Client: The target is a BlaI/MecI/CopY family transcriptional regulator from Actinomycetes: MSAESPAREPSVERSSGGAARRRPGMLEDEVLAVLWTAGRAMTPAEVRGRLDDRLAYTTVMSTLARMHRKGLVSRRPVKKGYSYLPTVDEASHTARAMTDLLSRRHDHAGVLARFVSSLSPEDEALLQRMLGGGEDA

The starting design is a 63-residue minibinder: NLASVPGMTDDDASRIQFAIDDVFVEAGVDDFTDDEFIAVFREALRRLGLDFDAEEVFRAADQ

Co-folded model of the target and the binder:
Amino acid sequence: MSAESPAREPSVERSSGGAARRRPGMLEDEVLAVLWTAGRAMTPAEVRGRLDDRLAYTTVMSTLARMHRKGLVSRRPVKKGYSYLPTVDEASHTARAMTDLLSRRHDHAGVLARFVSSLSPEDEALLQRMLGGGEDA
Amino acid sequence: NLASVPGMTDDDASRIQFAIDDVFVEAGVDDFTDDEFIAVFREALRRLGLDFDAEEVFRAADQ
Repeated sequence: MSAESPAREPSVERSSGGAARRRPGMLEDEVLAVLWTAGRAMTPAEVRGRLDDRLAYTTVMSTLARMHRKGLVSRRPVKKGYSYLPTVDEASHTARAMTDLLSRRHDHAGVLARFVSSLSPEDEALLQRMLGGGEDA
Repeated sequence: NLASVPGMTDDDASRIQFAIDDVFVEAGVDDFTDDEFIAVFREALRRLGLDFDAEEVFRAADQ
């Protein structure tokens, strides 16, 4: 049997969503989204049910364990094993992803200009308050 | 589905679930082969002193 490739998120046994098409870390992001939406601690079985029952249970379980090791989730005992809660809030996680995307670009000014131009009037006003020193008022 | 393993009680299933979670966290591996998954289950069963077959328990968990 050939050695398994270490690149990217491991393939699930069978997937209609295409685990082979997921970007690195996408399963972790999907798990976080499920946990934020639930607003409560979830077991690996519950997480799997919200993602895709065709994902192997052990794939979801090992992903949650890896996330726990990284500090992205905390866990608490329940009747049969652990349930998991995110340790990062959605706003903080989203902001980090946006910052990472920007940091990988050479033309920061161009990217920022287009980002600001795409904001809703409400979000533009919010951003202006934050940058204009609303914290000192 | 651990309940499908012959002789699996609710207490055993609960204990196994806790133990494999702990072993997965301790392993620190990003990707597991089937053999590595089975080794995690074997270690969990060893810690609990349970005589189940590790591969059978692993396969049941994925069903």

How does it sit?

Consultant: Every structure and outcome here is a computed prediction, not a laboratory measurement. The binder's helix 1 runs from the target's K79–G81 loop, past strand residue Y82, to the helix bearing M61 and A65. In the following binder loop, D30 meets target R66 and F32 meets target S62. Binder helices 2 and 3 gather around target T58.

Client: My claim for the opening round is that F18A binds better than the start. Agree or disagree?

Consultant: Disagree; it is predicted to bind far worse. F18, in helix 1, rests against target P77, G81 and Y82. With alanine, no reliable binding arrangement emerges, probably because a methyl group covers so little of that surface. The start remains the current lead.

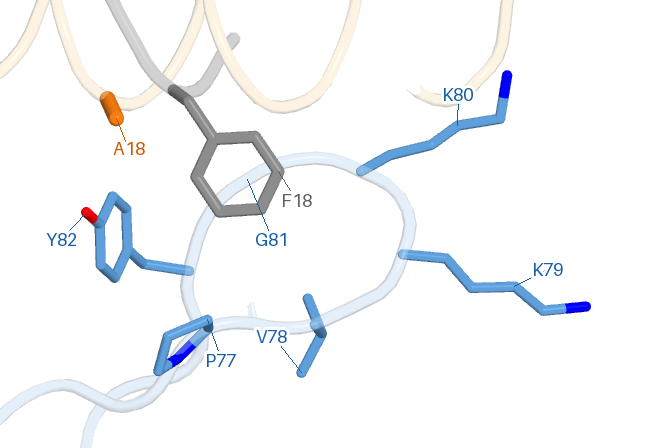
F18A beside target P77, G81 and Y82, with the old side chain gray, the new one orange and target residues blue. Each close-up shows one of several predicted models, with close polar atoms joined by dashes; the discussion ignores those that don't recur across predictions.

Client: Suppose D62L is introduced. What happens to binding?

Consultant: It is predicted to weaken, so D62 stays. This helix 3 aspartate hydrogen-bonds to the backbone of target Y57 and T58, and to the T58 side chain. Carboxylates suit the exposed backbone amides at the start of a helix. Leucine cannot accept those bonds, which may explain its uncertain placement.

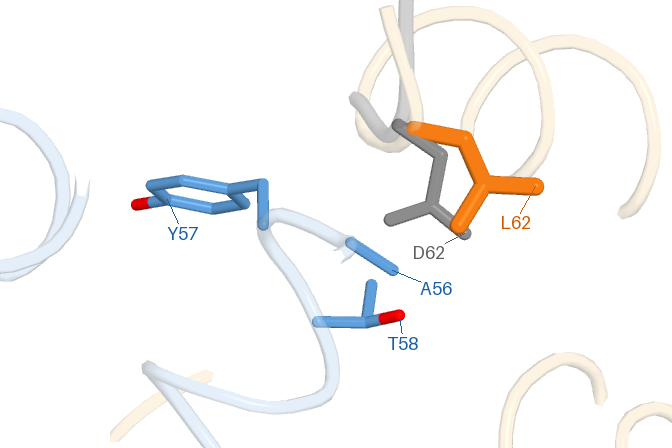
D62L laid onto the earlier pose, near target A56, Y57 and T58.

Client: Imagine a version differing from the current lead only by D10N. How does its affinity compare?

Consultant: Predicted affinity is lower. D10, in helix 1, forms a salt bridge with target K80. Asparagine has a similar size but no charge, and the variant has no dependable pose, suggesting that the charge pairing matters. D10 is kept.

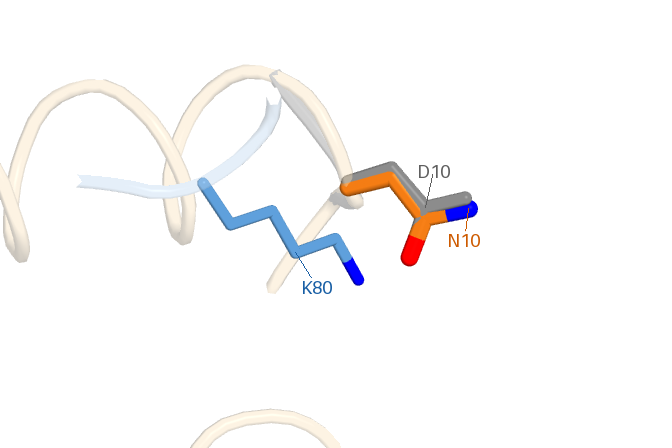
D10N laid onto the earlier pose, near target K80.

Client: This round's claim is that D31Y is a better binder. Do you agree?

Consultant: Agreed, it is predicted to bind better and becomes the current lead. Loop residue D31 only grazes target R8, whereas tyrosine lies against target P10 and P24. Elsewhere, binder V29 gains a backbone hydrogen bond to target R69 and binder D62 a salt bridge with target R14, while binder F24 loses contact with target A65. With so much shifting, the ring itself may not be the cause.

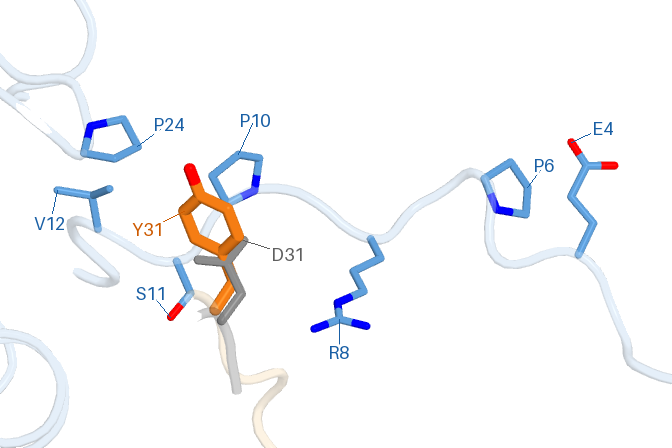
D31Y with target R8, P10 and P24.

Client: Suppose the swap is F24Y. What does binding do?

Consultant: It is expected to weaken sharply. F24, in helix 1, sits against target M61 and S62, and the tyrosine variant cannot be placed with confidence. Its extra hydroxyl may lack room or a hydrogen-bond partner against that helix. F24 stays.

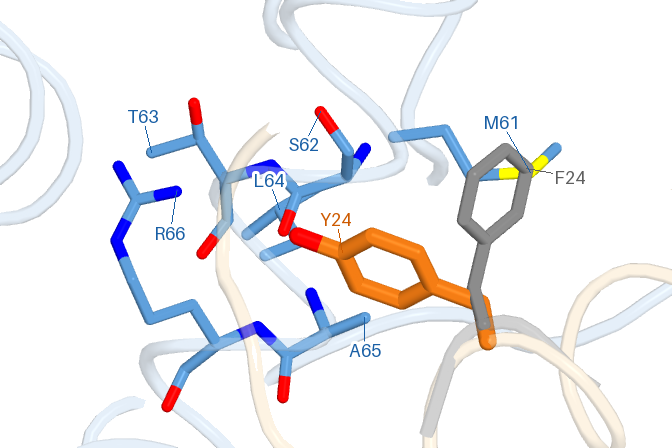
F24Y laid onto the earlier pose, near target M61, S62 and A65.

Client: Picture the current lead with only F37E changed. Where does its affinity stand?

Consultant: Far lower, as modelled, so the swap is dropped. F37, in helix 2, contacts target R14, T58 and S62, while glutamate leaves no convincing pose. A negative charge may be poorly accommodated here, despite the nearby arginine.

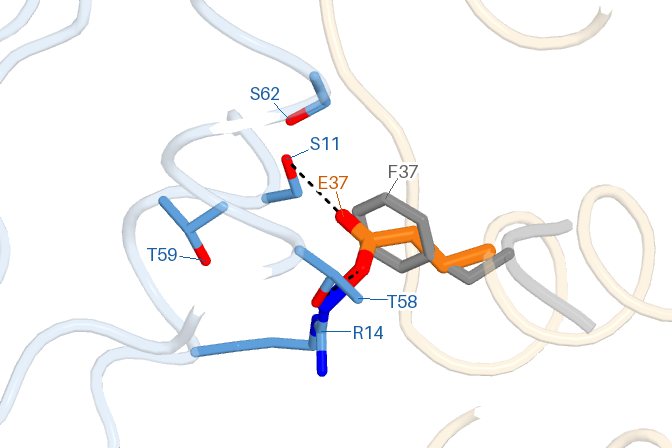
F37E with target R14, T58 and S62.

Client: I claim D21Y beats the current lead. Agree or disagree?

Consultant: Disagree; predicted binding is far worse. D21, in helix 1, fits against target M61 and Y82 and hydrogen-bonds to the Y82 backbone. The variant has no settled placement, plausibly because a large ring crowds this spot. The lead is unchanged.

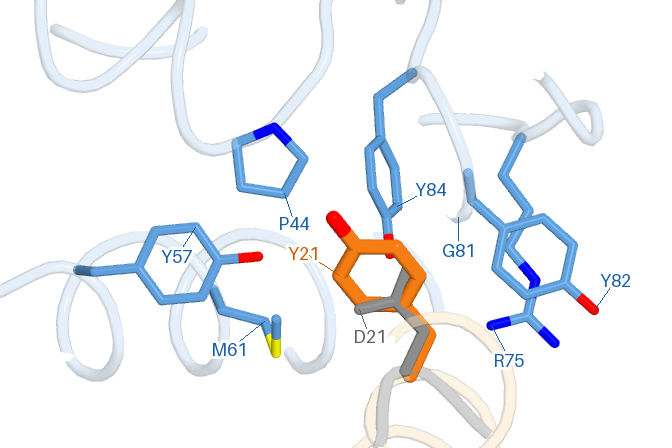
D21Y laid onto the earlier pose, near target M61, R75 and Y82.

Client: And if D21F goes in instead, what happens?

Consultant: Binding is again predicted to weaken greatly, and the lead stands. No trustworthy arrangement replaces the aspartate's contacts with target M61 and Y82. Since both rings fare badly, bulk is a likelier problem than tyrosine's hydroxyl.

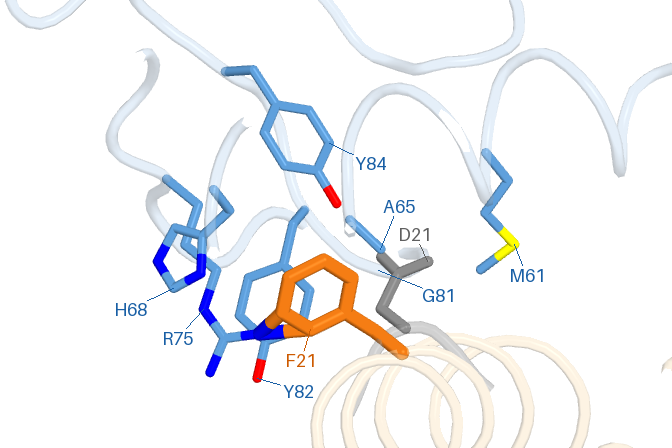
D21F with target M61, R75, Y82 and Y84.

Client: Imagine F37K as the only difference. How does affinity compare?

Consultant: Predicted affinity is far higher, making this the current lead. Where phenylalanine lies against target R14, T58 and S62, lysine keeps the T58 contact and hydrogen-bonds to both T58 and T59. Binder Q17 also gains contact with target G81, while binder D62 loses its salt bridge with target R14. Lysine offers a long carbon stem and a hydrogen-bond donor, which seems to suit these threonines. Glutamate's carboxylate cannot donate, perhaps explaining the contrast.

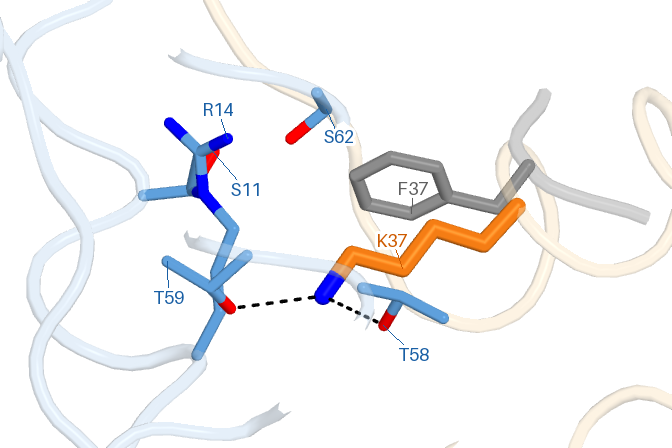
F37K with target R14, T58, T59 and S62.

Client: Take the claim that E36W binds better. Agree or disagree?

Consultant: Disagree; it is predicted to be about equal. Neither glutamate nor tryptophan makes a lasting target contact from this helix 2 position, so the added surface apparently goes unused. E36 stays.

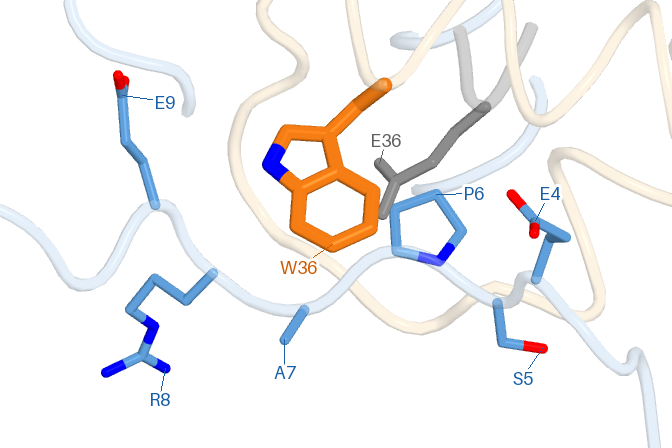
E36W with target residues E4 through E9.

Client: Suppose this round brings in Y31S. What happens to binding?

Consultant: Little change is predicted, and the lead keeps Y31. In the current lead, that loop tyrosine hydrogen-bonds to the backbone of target R8 and leans on P10 and P24. Serine merely brushes target R66. The ring's contacts therefore look dispensable, and the earlier gain may owe more to removing aspartate.

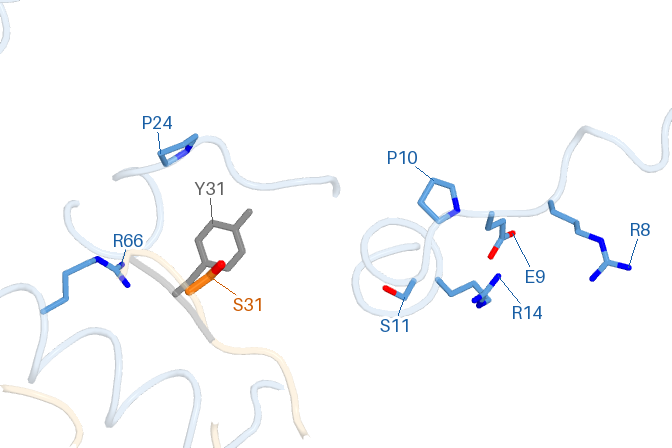
Y31S with target R8, P10, P24 and R66.

Client: Consider a version differing only by D21S. How does its affinity compare?

Consultant: It is predicted to be higher, and this becomes the current lead. Going into this round, D21 touches target M61 and Y82, pairs with R75 and hydrogen-bonds to Y84. Serine keeps only the Y82 contact, and binder Q17 loses touch with target G81, so the contacts don't explain the gain. A small, neutral residue may be easier to bury here, consistent with the poor showing of both rings.

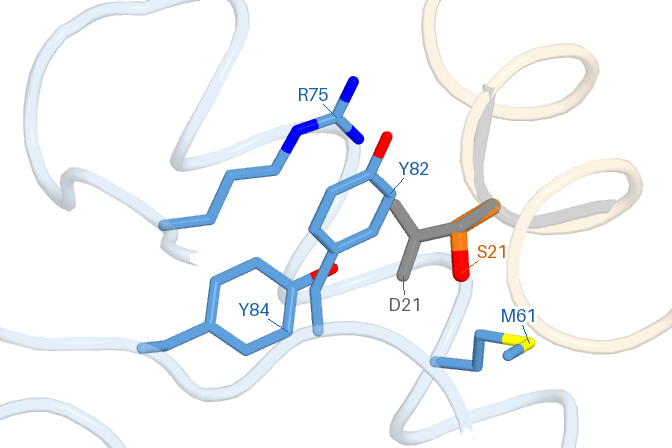
D21S with target M61, R75, Y82 and Y84.

Client: My claim is that F58R improves on the current lead. Agreed?

Consultant: No, computed binding is about equal, so F58 stays. This helix 3 ring rests on target T58, which arginine hardly reaches. Binder A61 gains contact with target Y57, while binder D30 loses a salt bridge with target R69. These shifts may offset one another, or simply matter little.

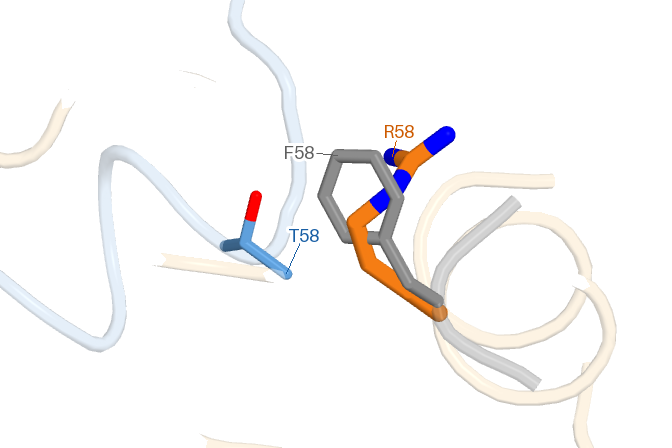
F58R with target T58.

Client: Suppose D22Y is introduced. How does binding respond?

Consultant: A large weakening is predicted, and D22 is retained. From helix 1, it forms a salt bridge with target R75 and both touches and hydrogen-bonds to target Y82. Tyrosine removes the charge and adds bulk, and either could explain why the variant finds no clear pose.

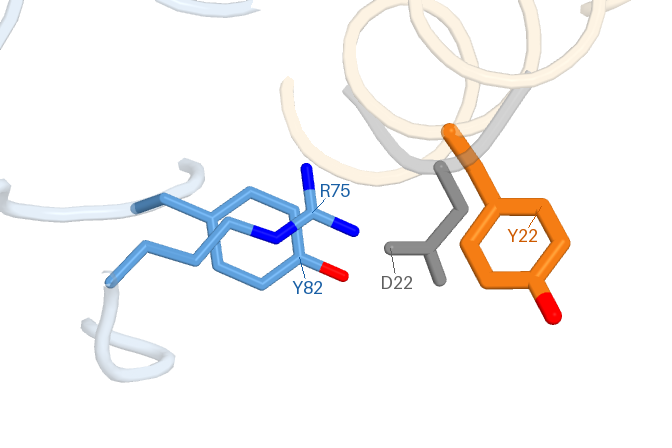
D22Y with target R75 and Y82.

Client: Imagine Q17N is the sole swap. Where does affinity land?

Consultant: Roughly unchanged in the prediction, so Q17 stays. Both amides hydrogen-bond from helix 1 to target Y57. The shorter asparagine trades packing against target K80 for a hydrogen bond to its backbone, and binder Y31 picks up contact with target P10. Either length seems to serve.

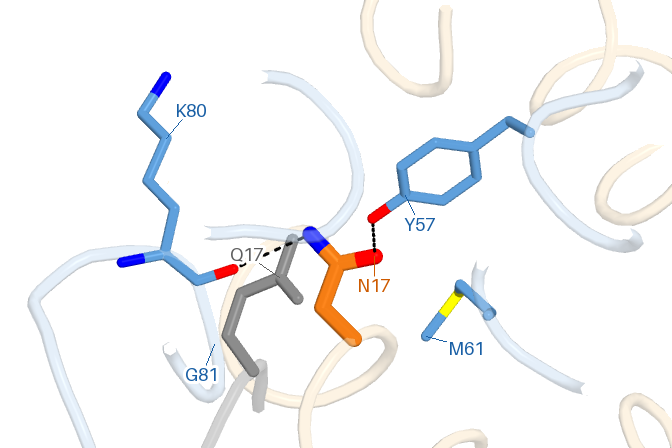
Q17N with target Y57, K80 and G81.

Client: The claim is that D62Y binds better. Agree or disagree?

Consultant: Disagree; it is modelled as binding far worse, and D62 stays. The aspartate nestles against target A56 and T58, with hydrogen bonds to the Y57 and T58 backbone and the T58 hydroxyl. Tyrosine yields no reliable placement. Like leucine, it probably cannot reproduce that compact network.

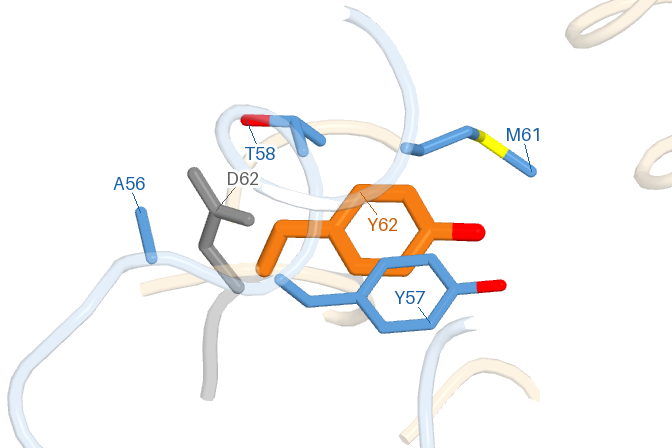
D62Y laid onto the earlier pose, near target A56, Y57 and T58.

Client: Suppose F18N goes in. What happens to binding?

Consultant: It is expected to weaken, so F18 is kept. The ring's packing against target P77, G81 and Y82 gives way to a hydrogen bond to the G81 backbone, while binder Y31 gains contact with target E13. Taken with alanine, this suggests the patch favors broad nonpolar cover, which the new bond doesn't replace.

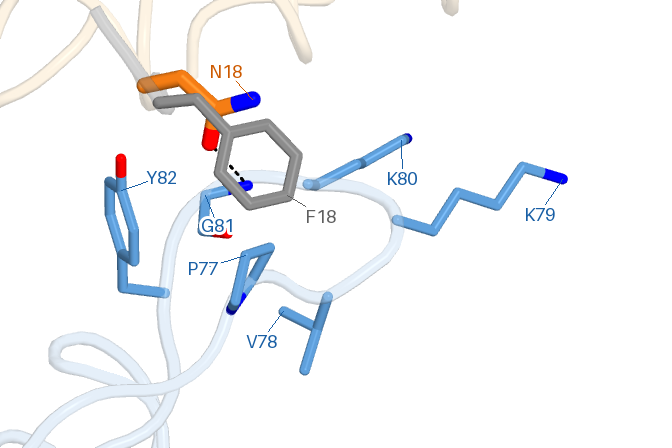
F18N with target P77, G81 and Y82.

Client: Which design comes out best overall?

Consultant: The one carrying D31Y, F37K and D21S, which has a confidently modelled interface and is predicted to bind far better than the start. Its sequence is: NLASVPGMTDDDASRIQFAISDVFVEAGVDYFTDDEKIAVFREALRRLGLDFDAEEVFRAADQ

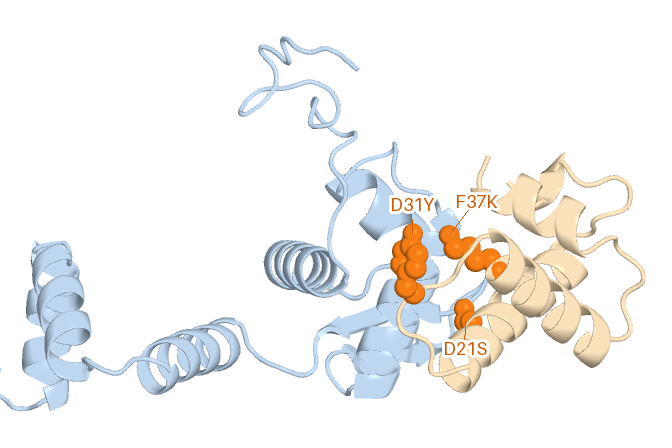
The whole final complex, with the target pale blue, the binder pale orange and binder S21, Y31 and K37 as orange spheres.

Client: So what does this target want from a binder?

Consultant: Around target T58, the predictions favor well-placed hydrogen bonds: lysine at binder position 37 to reach target T58 and T59, and aspartate at binder position 62 to meet the backbone where that target helix begins. Along binder helix 1, they favor phenylalanine at 18 over target P77, G81 and Y82, and at 24 against target M61 and S62. Aspartates at binder positions 10 and 22 pair with target K80 and R75 respectively, while binder position 21 does best with a small serine.

There appears to be more freedom elsewhere in the binder. Position 31 takes tyrosine or serine, 17 either amide, 36 glutamate or tryptophan, and 58 phenylalanine or arginine. Binder I20, V25, D30, F32 and F41 also touch the target, but no swap tests them.

The predictions argue against rings at binder positions 21 and 22, tyrosine at 24, glutamate at 37, leucine or tyrosine at 62, shrinking 18 and neutralizing 10. They also caution against judging a side chain by how many contacts it makes, since serine at 21 gives up several and is still predicted to bind better.